Mutating a minibinder against ATP synthase subunit delta

The starting design is a helical minibinder of 70 residues, set against helices of ATP synthase subunit delta from Fusobacterium nucleatum subsp. nucleatum. All structures and outcomes here are computed predictions, and none has been measured.

Target sequence: MIKSQVGRRYSKAIFEIAEEKKQVKEIYEMLNSAMVLYRTDKEFKHFILNPLIDNEQKKSVLNEIFGKDNSENLNILLYILDKGRMNCIKYIVAEYLKIYYRKNRILDVKATFTKELTDEQKKKLIDKLSQKTGKEINLEIKIDKDILGGGIIKIGDKIIDGSIRRELDNWRKS

Starting binder: MSVEEYFIKVTVRELSEKYGYKEEDVIRIIKKHGFDAFDFAFFIENGKVEDLSGEDKELVQEVRKNYLNQ

Modelled complex:
């Protein structure tokens, strides 16, 4: 899908800019704020996506919203707008984070369970994942009572099964 | 370096590493035909070559042939 390919390639270029400027966190915060606004404010989204609105007007609005706190990095958002890729902002931010975590040896893990884990269970899961991957684990947990087998663990787009799934099944029995 | 220049740099490096293009050939094709660097990468992988001519078309077709045969 072109949006995910845009996300992967745009994030690589933007991350390289961010490393050169030593502003990886600041650029993430700007991009994430733009992504949140795009997704949560329908008026902003419709304004950005309207092909009848002049790009200079869109740039003026972006500068008004982000320019004060991001004056040296705003040109990155303006570039995304100029290329007509603001509709890919979600994918750009997601791929940017993947690059950040990979370079900082932090692995983002999304796990879905039928019920909430105790703090001890979370710690054991983090420790097991860290042991298997050699990385620090950033664990995001979602509850979905309708799933089978007690849990699903994703790293990126892959669903992990095997020894981790057996470990989860043991916790459910205990 | 401008944002555009970073996008060209990263794209050229990726194409060179993945498909074996010479970086100067990629830059020349992008500039000669007015491609956006990112769109050129998609063009190589998925696009039509009718808008190219001569040795540029042959080079692109050869790289795509090797990519599809892998």
């Amino acid at each position: 899908m072109i949006k995910s390919q845009v996300g992967r390639r745009y994030s690589k270029a933007i991350f390289e800019i961010a490393e050169e400027k030593k502003q990886v966190k600041e650029i993430y915060e700007m991009l994430n704020s733009a992504m949140v606004l795009y997704r949560t404010d329908k008026e902003f989204k419709h304004f950005i996506l309207n092909p009848l609105i002049d790009n200079e007007q869109k740039k003026s609005v972006l500068n008004e919203i982000f320019g004060k706190d991001n004056s040296e990095n705003l040109n990155i958002l303006l570039y995304i707008l100029d290329k007509g890729r603001m509709n890919c902002i979600k994918y750009i931010v997601a791929e940017y984070l993947k690059i950040y975590y990979r370079k900082n040896r932090i692995l983002d893990v999304k796990a879905t369970f039928t019920k909430e884990l105790t703090d001890e269970q979370k710690k054991k899961l983090i420790d097991k994942l860290s042991q298997k991957t050699g990385k620090e684990i950033n664990l995001e947990i979602k509850i979905d009572k309708d799933i089978l087998g007690g849990g699903i663990i994703k790293i990126g787009d892959k669903i992990i099964d095997g020894s981790i799934r057996r470990e989860l099944d043991n916790w459910r029995k205990s | 370096m401008s944002v555009e220049e970073y996008f060209i740099k990263v794209t050229v490096r990726e194409l060179s590493e993945k498909y074996g293009y010479k970086e100067e050939d990629v830059i020349r094709i992008i500039k000669k035909h007015g491609f956006d660097a990112f769109d050129f990468a998609f063009f190589i992988e998925n696009g039509k070559v009718e808008d190219l001519s001569g040795e540029d078309k042959e080079l692109v077709q050869e790289v795509r042939k090797n990519y599809l045969n892998q």

On the binder's first helix, Val3, Tyr6, Phe7 and Val10 cover a patch around target Ala13, Ile17 and Tyr79. From its third helix, Phe38 lies against target Val6, Tyr10 and their neighbours. Salt bridges surround these contacts. Each mutant changes only the binder, and is built on and compared with the current lead, the best design so far.

Problem: What does p.Phe7Val do in the first helix?

Solution: The predicted effect is probably negative. The phenylalanine ring touches target Tyr10, Ala13, Ile14 and Tyr79, a span that valine may be too small to fill. The mutant cannot be placed reliably.

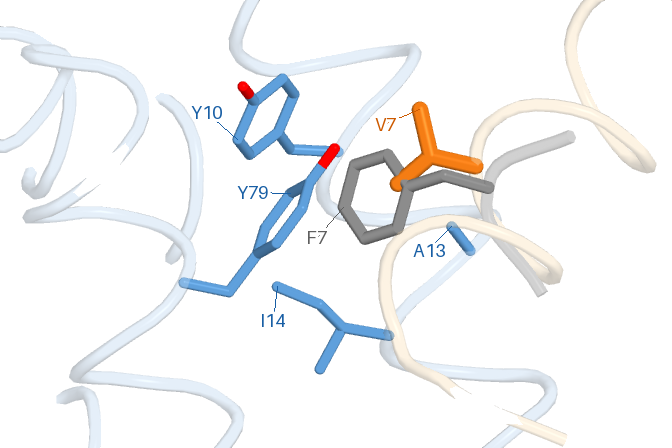
Binder p.Phe7Val, with the old side chain in gray, the new in orange, and target Tyr10, Ala13, Ile14 and Tyr79 in blue. These views use one predicted model apiece and draw its polar contacts as dashes; the text follows the consensus of the predictions, so the two can differ.

Problem: How does the neighbouring p.Tyr6Lys fare?

Solution: It is predicted to be harmless but no better, so the current lead stays. Tyr6 rests against target Glu16, Ile17 and Glu20. Lysine could suit those acids, but its position is too uncertain to tell.

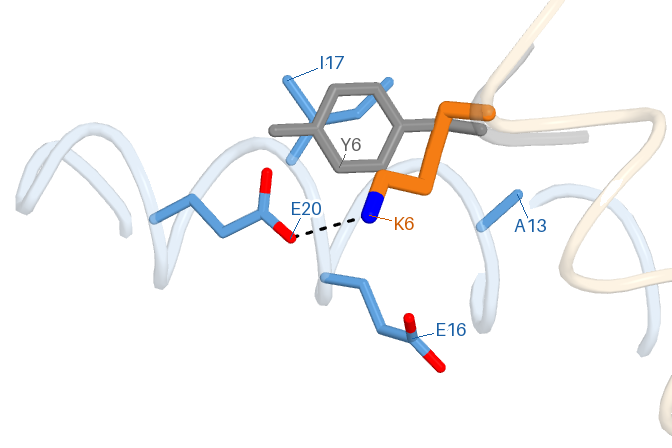
Binder p.Tyr6Lys with target Ala13, Glu16, Ile17 and Glu20.

Problem: What comes of p.Tyr21Phe + p.Ile44Val + p.Glu45Asp?

Solution: This mutant outperforms in silico and becomes the current lead. Loop position 21 and third-helix position 44 make no lasting target contact before or after, while the shorter Asp45 keeps the salt bridge to target Arg9. Binder Phe42 shifts from target Ile2 to Met1. No single mutation can take the credit.

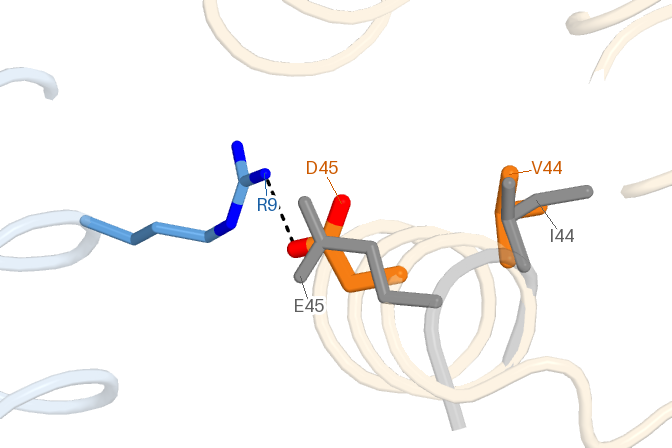
Binder p.Ile44Val + p.Glu45Asp with target Arg9.

Problem: Does p.Arg13Lys matter in the first helix?

Solution: It is inferior by the score. Arg13 forms a salt bridge with target Glu16, which lysine loses despite its matching charge. Arginine's longer reach and broader tip may be needed. The bridge from binder Glu14 to target Lys12 also disappears.

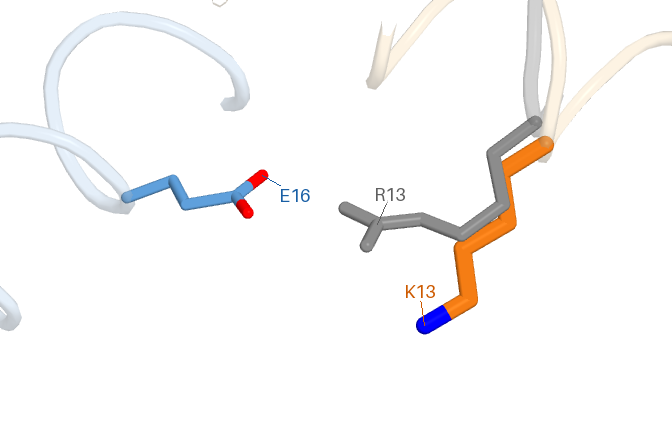
Binder p.Arg13Lys with target Glu16.

Problem: What happens with p.Tyr6His + p.Val10Met + p.Asp45Glu?

Solution: The mutant is less likely to bind, by the model, and has no dependable placement. Methionine may crowd the spot where Val10 meets target Lys12, Ala13 and Glu16. However, the smaller ring at position 6 or the longer acid at 45 could also be responsible.

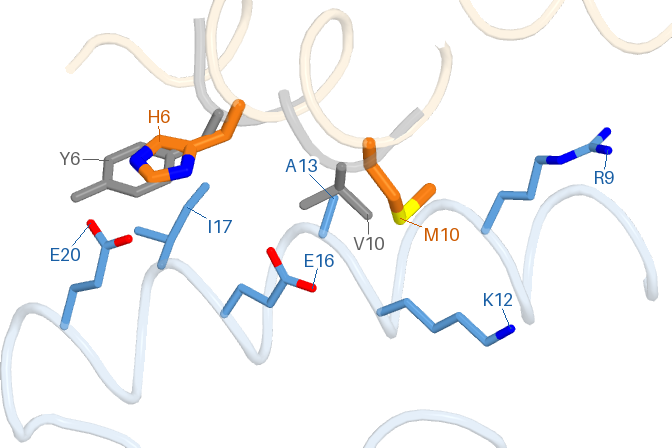
Binder p.Tyr6His + p.Val10Met with target Arg9, Lys12, Ala13, Glu16, Ile17 and Glu20.

Problem: What is the effect of p.Lys9Asn in the first helix?

Solution: It probably underperforms in silico. The short, neutral asparagine gives up lysine's salt bridge to target Glu16. Binder Glu4 also loses its hydrogen bond to target Tyr79 and its bridge to Lys83, suggesting that the helix shifts.

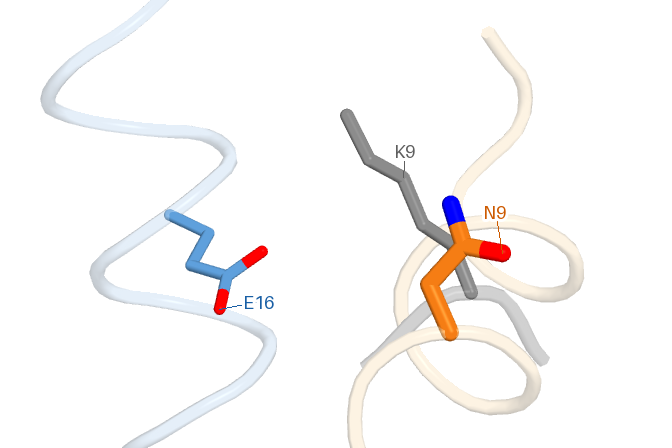
Binder p.Lys9Asn with target Glu16.

Problem: How does the third helix take p.Asp45Met?

Solution: The mutation is predicted to be harmful. Uncharged methionine cannot replace the salt bridge to target Arg9 that both aspartate and glutamate make. That is a plausible cause, although the new arrangement is unresolved.

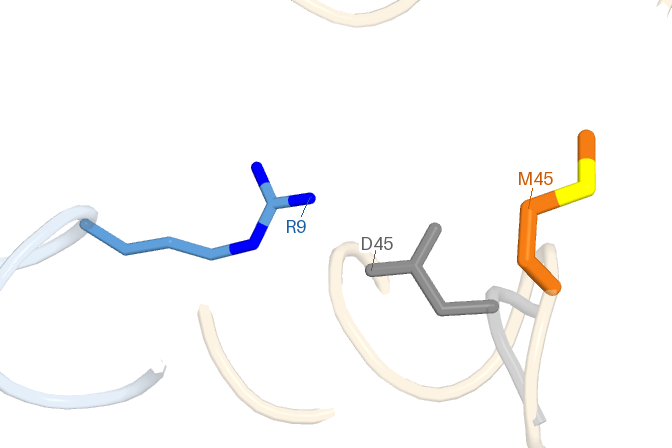
Binder p.Asp45Met with target Arg9.

Problem: What about p.Val3Ile + p.Glu4Asp, at the start of the first helix?

Solution: The predicted effect is negative, and the docking becomes uncertain. In the current lead, Val3 sits among target Ile17, Asn75, Ile76 and Tyr79, while Glu4 reaches target Tyr79 and Lys83. Either added bulk or a shorter acid could disturb this corner.

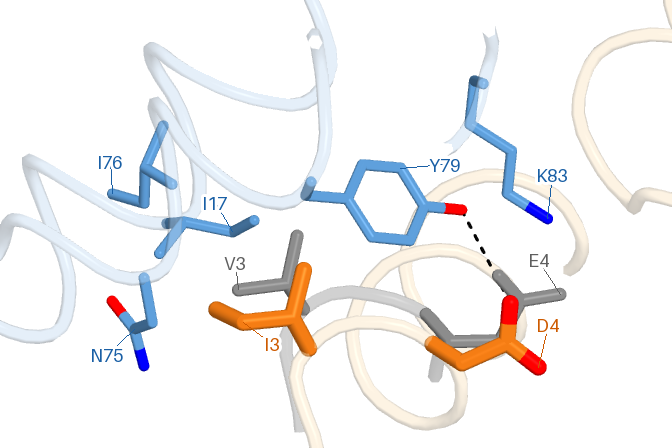
Binder p.Val3Ile + p.Glu4Asp with target Ile17, Asn75, Ile76, Tyr79 and Lys83.

Problem: What does p.Phe42Tyr change in the third helix?

Solution: It is slightly superior by the score and is carried forward. The ring moves from target Met1 to Ile2. No hydrogen bond to the target appears for the added hydroxyl, so the small gain may reflect how the ring sits.

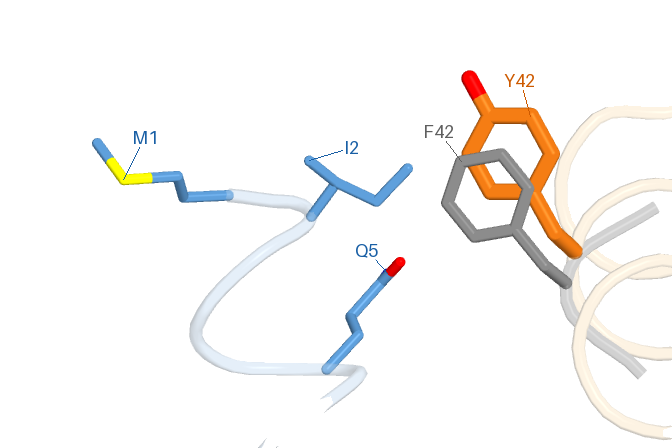
Binder p.Phe42Tyr with target Met1, Ile2 and Gln5.

Problem: How does p.Val3Ile do alone?

Solution: Its predicted effect is about neutral, and it is not kept. Isoleucine touches the same target residues as valine, so there seems to be room for it. This points to Asp4 as the likelier trouble in the earlier pair.

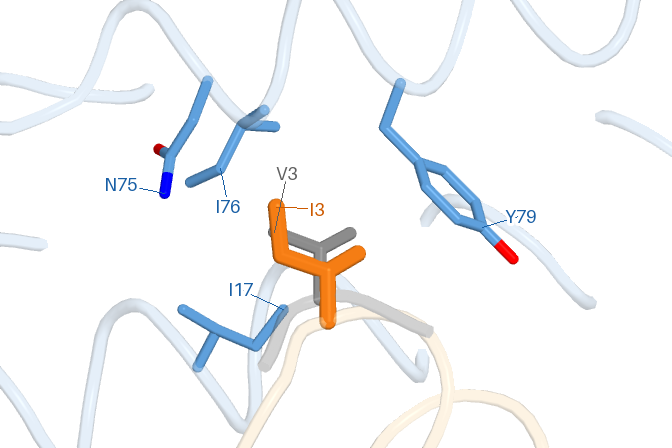
Binder p.Val3Ile with target Ile17, Asn75, Ile76 and Tyr79.

Problem: What follows from p.Glu4Trp + p.Phe7Ala?

Solution: The mutant is far less likely to bind, by the model, and finds no convincing position. Both original residues lean on target Tyr79. Alanine removes the ring from the hydrophobic patch, while tryptophan replaces an acid with bulk. Their shares of the loss cannot be separated.

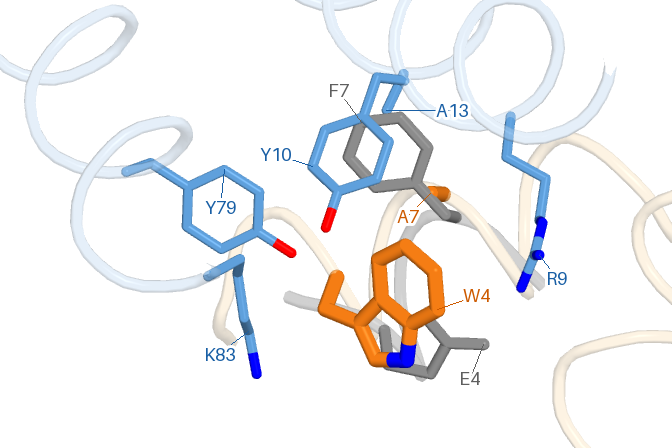
Binder p.Glu4Trp + p.Phe7Ala, with the old binder overlaid on the new pose, beside target Arg9, Tyr10, Ala13, Tyr79 and Lys83.

Problem: What does p.Glu4Ala do?

Solution: It underperforms in silico. Glutamate lies against target Tyr79, which alanine only grazes. Side-chain length seems to count here, perhaps along with a negative charge near target Lys83.

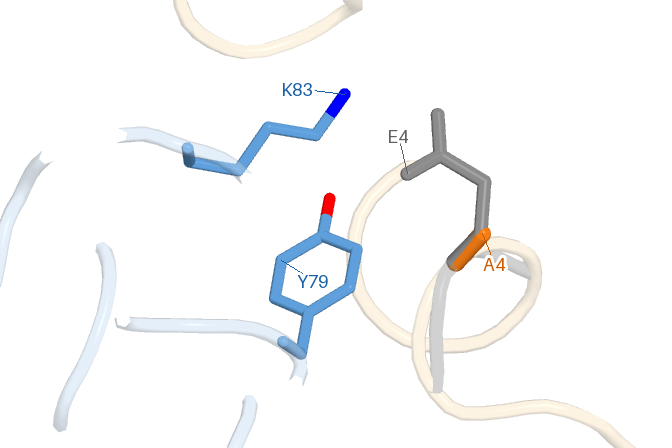
Binder p.Glu4Ala with target Tyr79 and Lys83.

Problem: How does p.Val12Ala + p.Ile29Leu fare, in the first and second helices?

Solution: The pair is predicted to be helpful and joins the current lead. Neither position holds a target contact before or after, so contacts do not explain the gain. Alanine and leucine favor helices more than valine and isoleucine do, which might steady the fold.

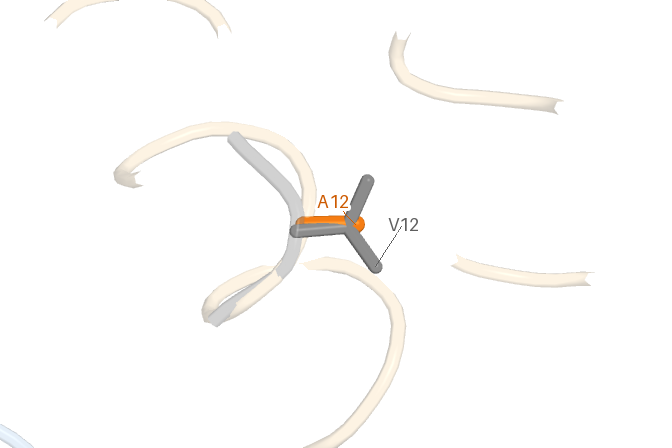
Binder p.Val12Ala, with no target residue close enough to draw.

Problem: What happens with p.Val49Phe, in a loop?

Solution: The predicted effect is positive, and the mutation is kept. Neither side chain consistently meets the target, but binder Asp36 gains a salt bridge to target Arg85. The larger residue may act indirectly by adjusting the binder's shape.

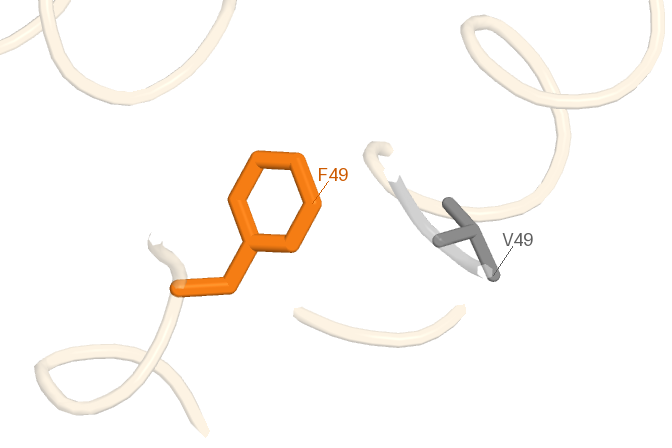
Binder p.Val49Phe, with the old binder overlaid on the new pose and no target residue near enough to show.

Problem: What is the result of p.Glu4Gly?

Solution: It is inferior by the score. Glycine hardly reaches target Tyr79 and loses the bridge that Glu4 makes to target Lys83 in the current lead. It may also loosen the helix. Farther off, binder Asp36 and Phe38 lose contact with target Arg85.

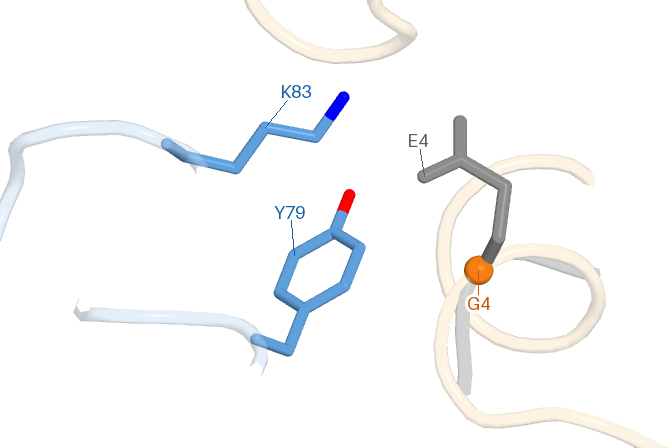
Binder p.Glu4Gly with target Tyr79 and Lys83.

Problem: What comes of p.Tyr6Arg + p.Asp39Gln?

Solution: The predicted effect is strongly negative. Arg6 still touches target Ile17 and trades a hydrogen bond with target Glu20 for a salt bridge. On the third helix, neutral Gln39 drops the bridge to target Arg85, as does binder Asp36. That loss is a likely contributor, though neither mutation is tested alone.

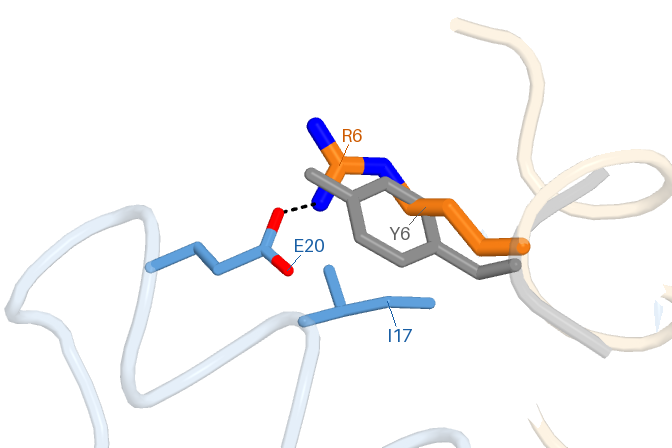
Binder p.Tyr6Arg with target Ile17 and Glu20.

Problem: How does p.Val3Ile + p.Tyr6Lys + p.Tyr42Phe compare?

Solution: It underperforms in silico. Ile3 keeps valine's contacts, Lys6 bridges to target Glu16 and Glu20, and Phe42 touches target Ile2 as well as Gln5. But binder Val10 loses target Lys12 and Glu16, and binder Asp36 loses target Arg85. The new salt bridges apparently do not offset the other changes.

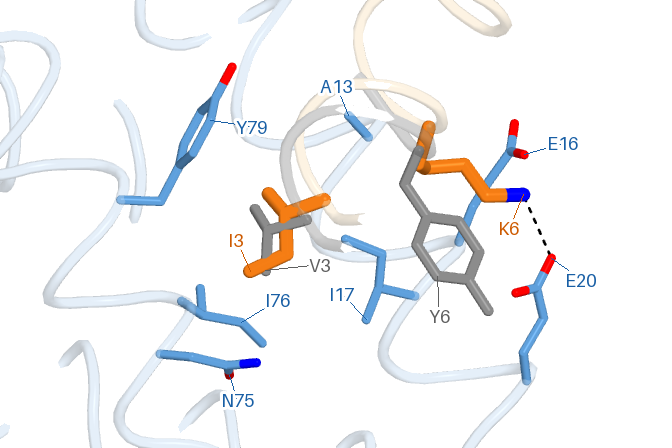
Binder p.Val3Ile + p.Tyr6Lys with target Ala13, Glu16, Ile17, Glu20, Asn75, Ile76 and Tyr79.

Problem: What does p.Phe38Asp + p.Tyr42Phe + p.Lys65Glu do?

Solution: The combination is predicted to be very harmful. Phe38 spans target Ile2, Gln5, Val6, Arg9, Tyr10 and Arg85. Aspartate bridges to Arg85 and touches target Met1 and Tyr10, but abandons most of that surface, plausibly the main cost. Position 42 also moves from target Gln5 to Met1, while position 65, in the fourth helix, makes no regular contact either way.

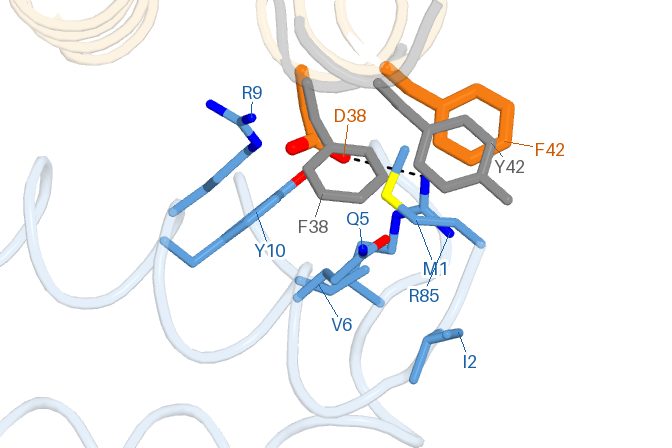
Binder p.Phe38Asp + p.Tyr42Phe with target Met1, Ile2, Gln5, Val6, Arg9, Tyr10 and Arg85.

Problem: What about p.Val3His + p.Glu4Asp + p.Phe38Leu?

Solution: By the model, this mutant is far less likely to bind, and its placement cannot be trusted. It puts a polar ring where valine meets target Ile17 and Ile76, shortens the acid facing target Lys83, and removes the aromatic ring at 38. Any of these could contribute.

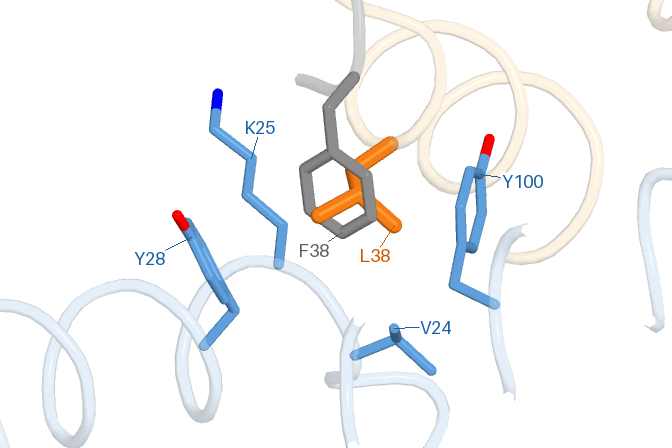
Binder p.Phe38Leu, with the old binder overlaid on the new pose, beside target Val24, Lys25, Tyr28 and Tyr100.

The best design overall carries p.Val12Ala + p.Tyr21Phe + p.Ile29Leu + p.Phe42Tyr + p.Ile44Val + p.Glu45Asp + p.Val49Phe. It far outperforms the start in silico, with a moderately confident predicted interface.

Final binder: MSVEEYFIKVTARELSEKYGFKEEDVIRLIKKHGFDAFDFAYFVDNGKFEDLSGEDKELVQEVRKNYLNQ

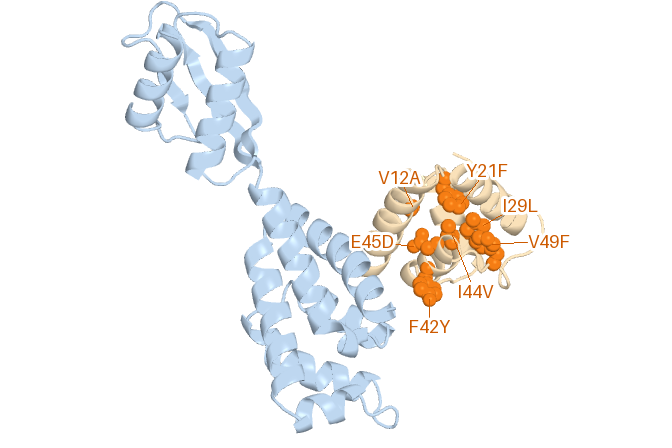
The final complex, with the target in pale blue, the binder in pale orange, and side chains that differ from the start as orange spheres.

Against this target, the predictions favor aromatic rings at binder positions 7 and 38, supported by compact hydrophobic residues at 3 and 10. Tyrosine has a slight edge at 42 and also suits 6, where lysine alone does about as well. Around this core, they favor a long acid at 4 for target Tyr79 and Lys83, arginine at 13 and probably lysine at 9 near target Glu16, and acids at 14, 36, 39 and 45 facing target Arg9, Lys12, Lys83 and Arg85.

They argue against shrinking the central rings, shortening Glu4 or neutralizing the acids. The clearer gains come from mutants that preserve this chemistry while changing residues outside the contact surface.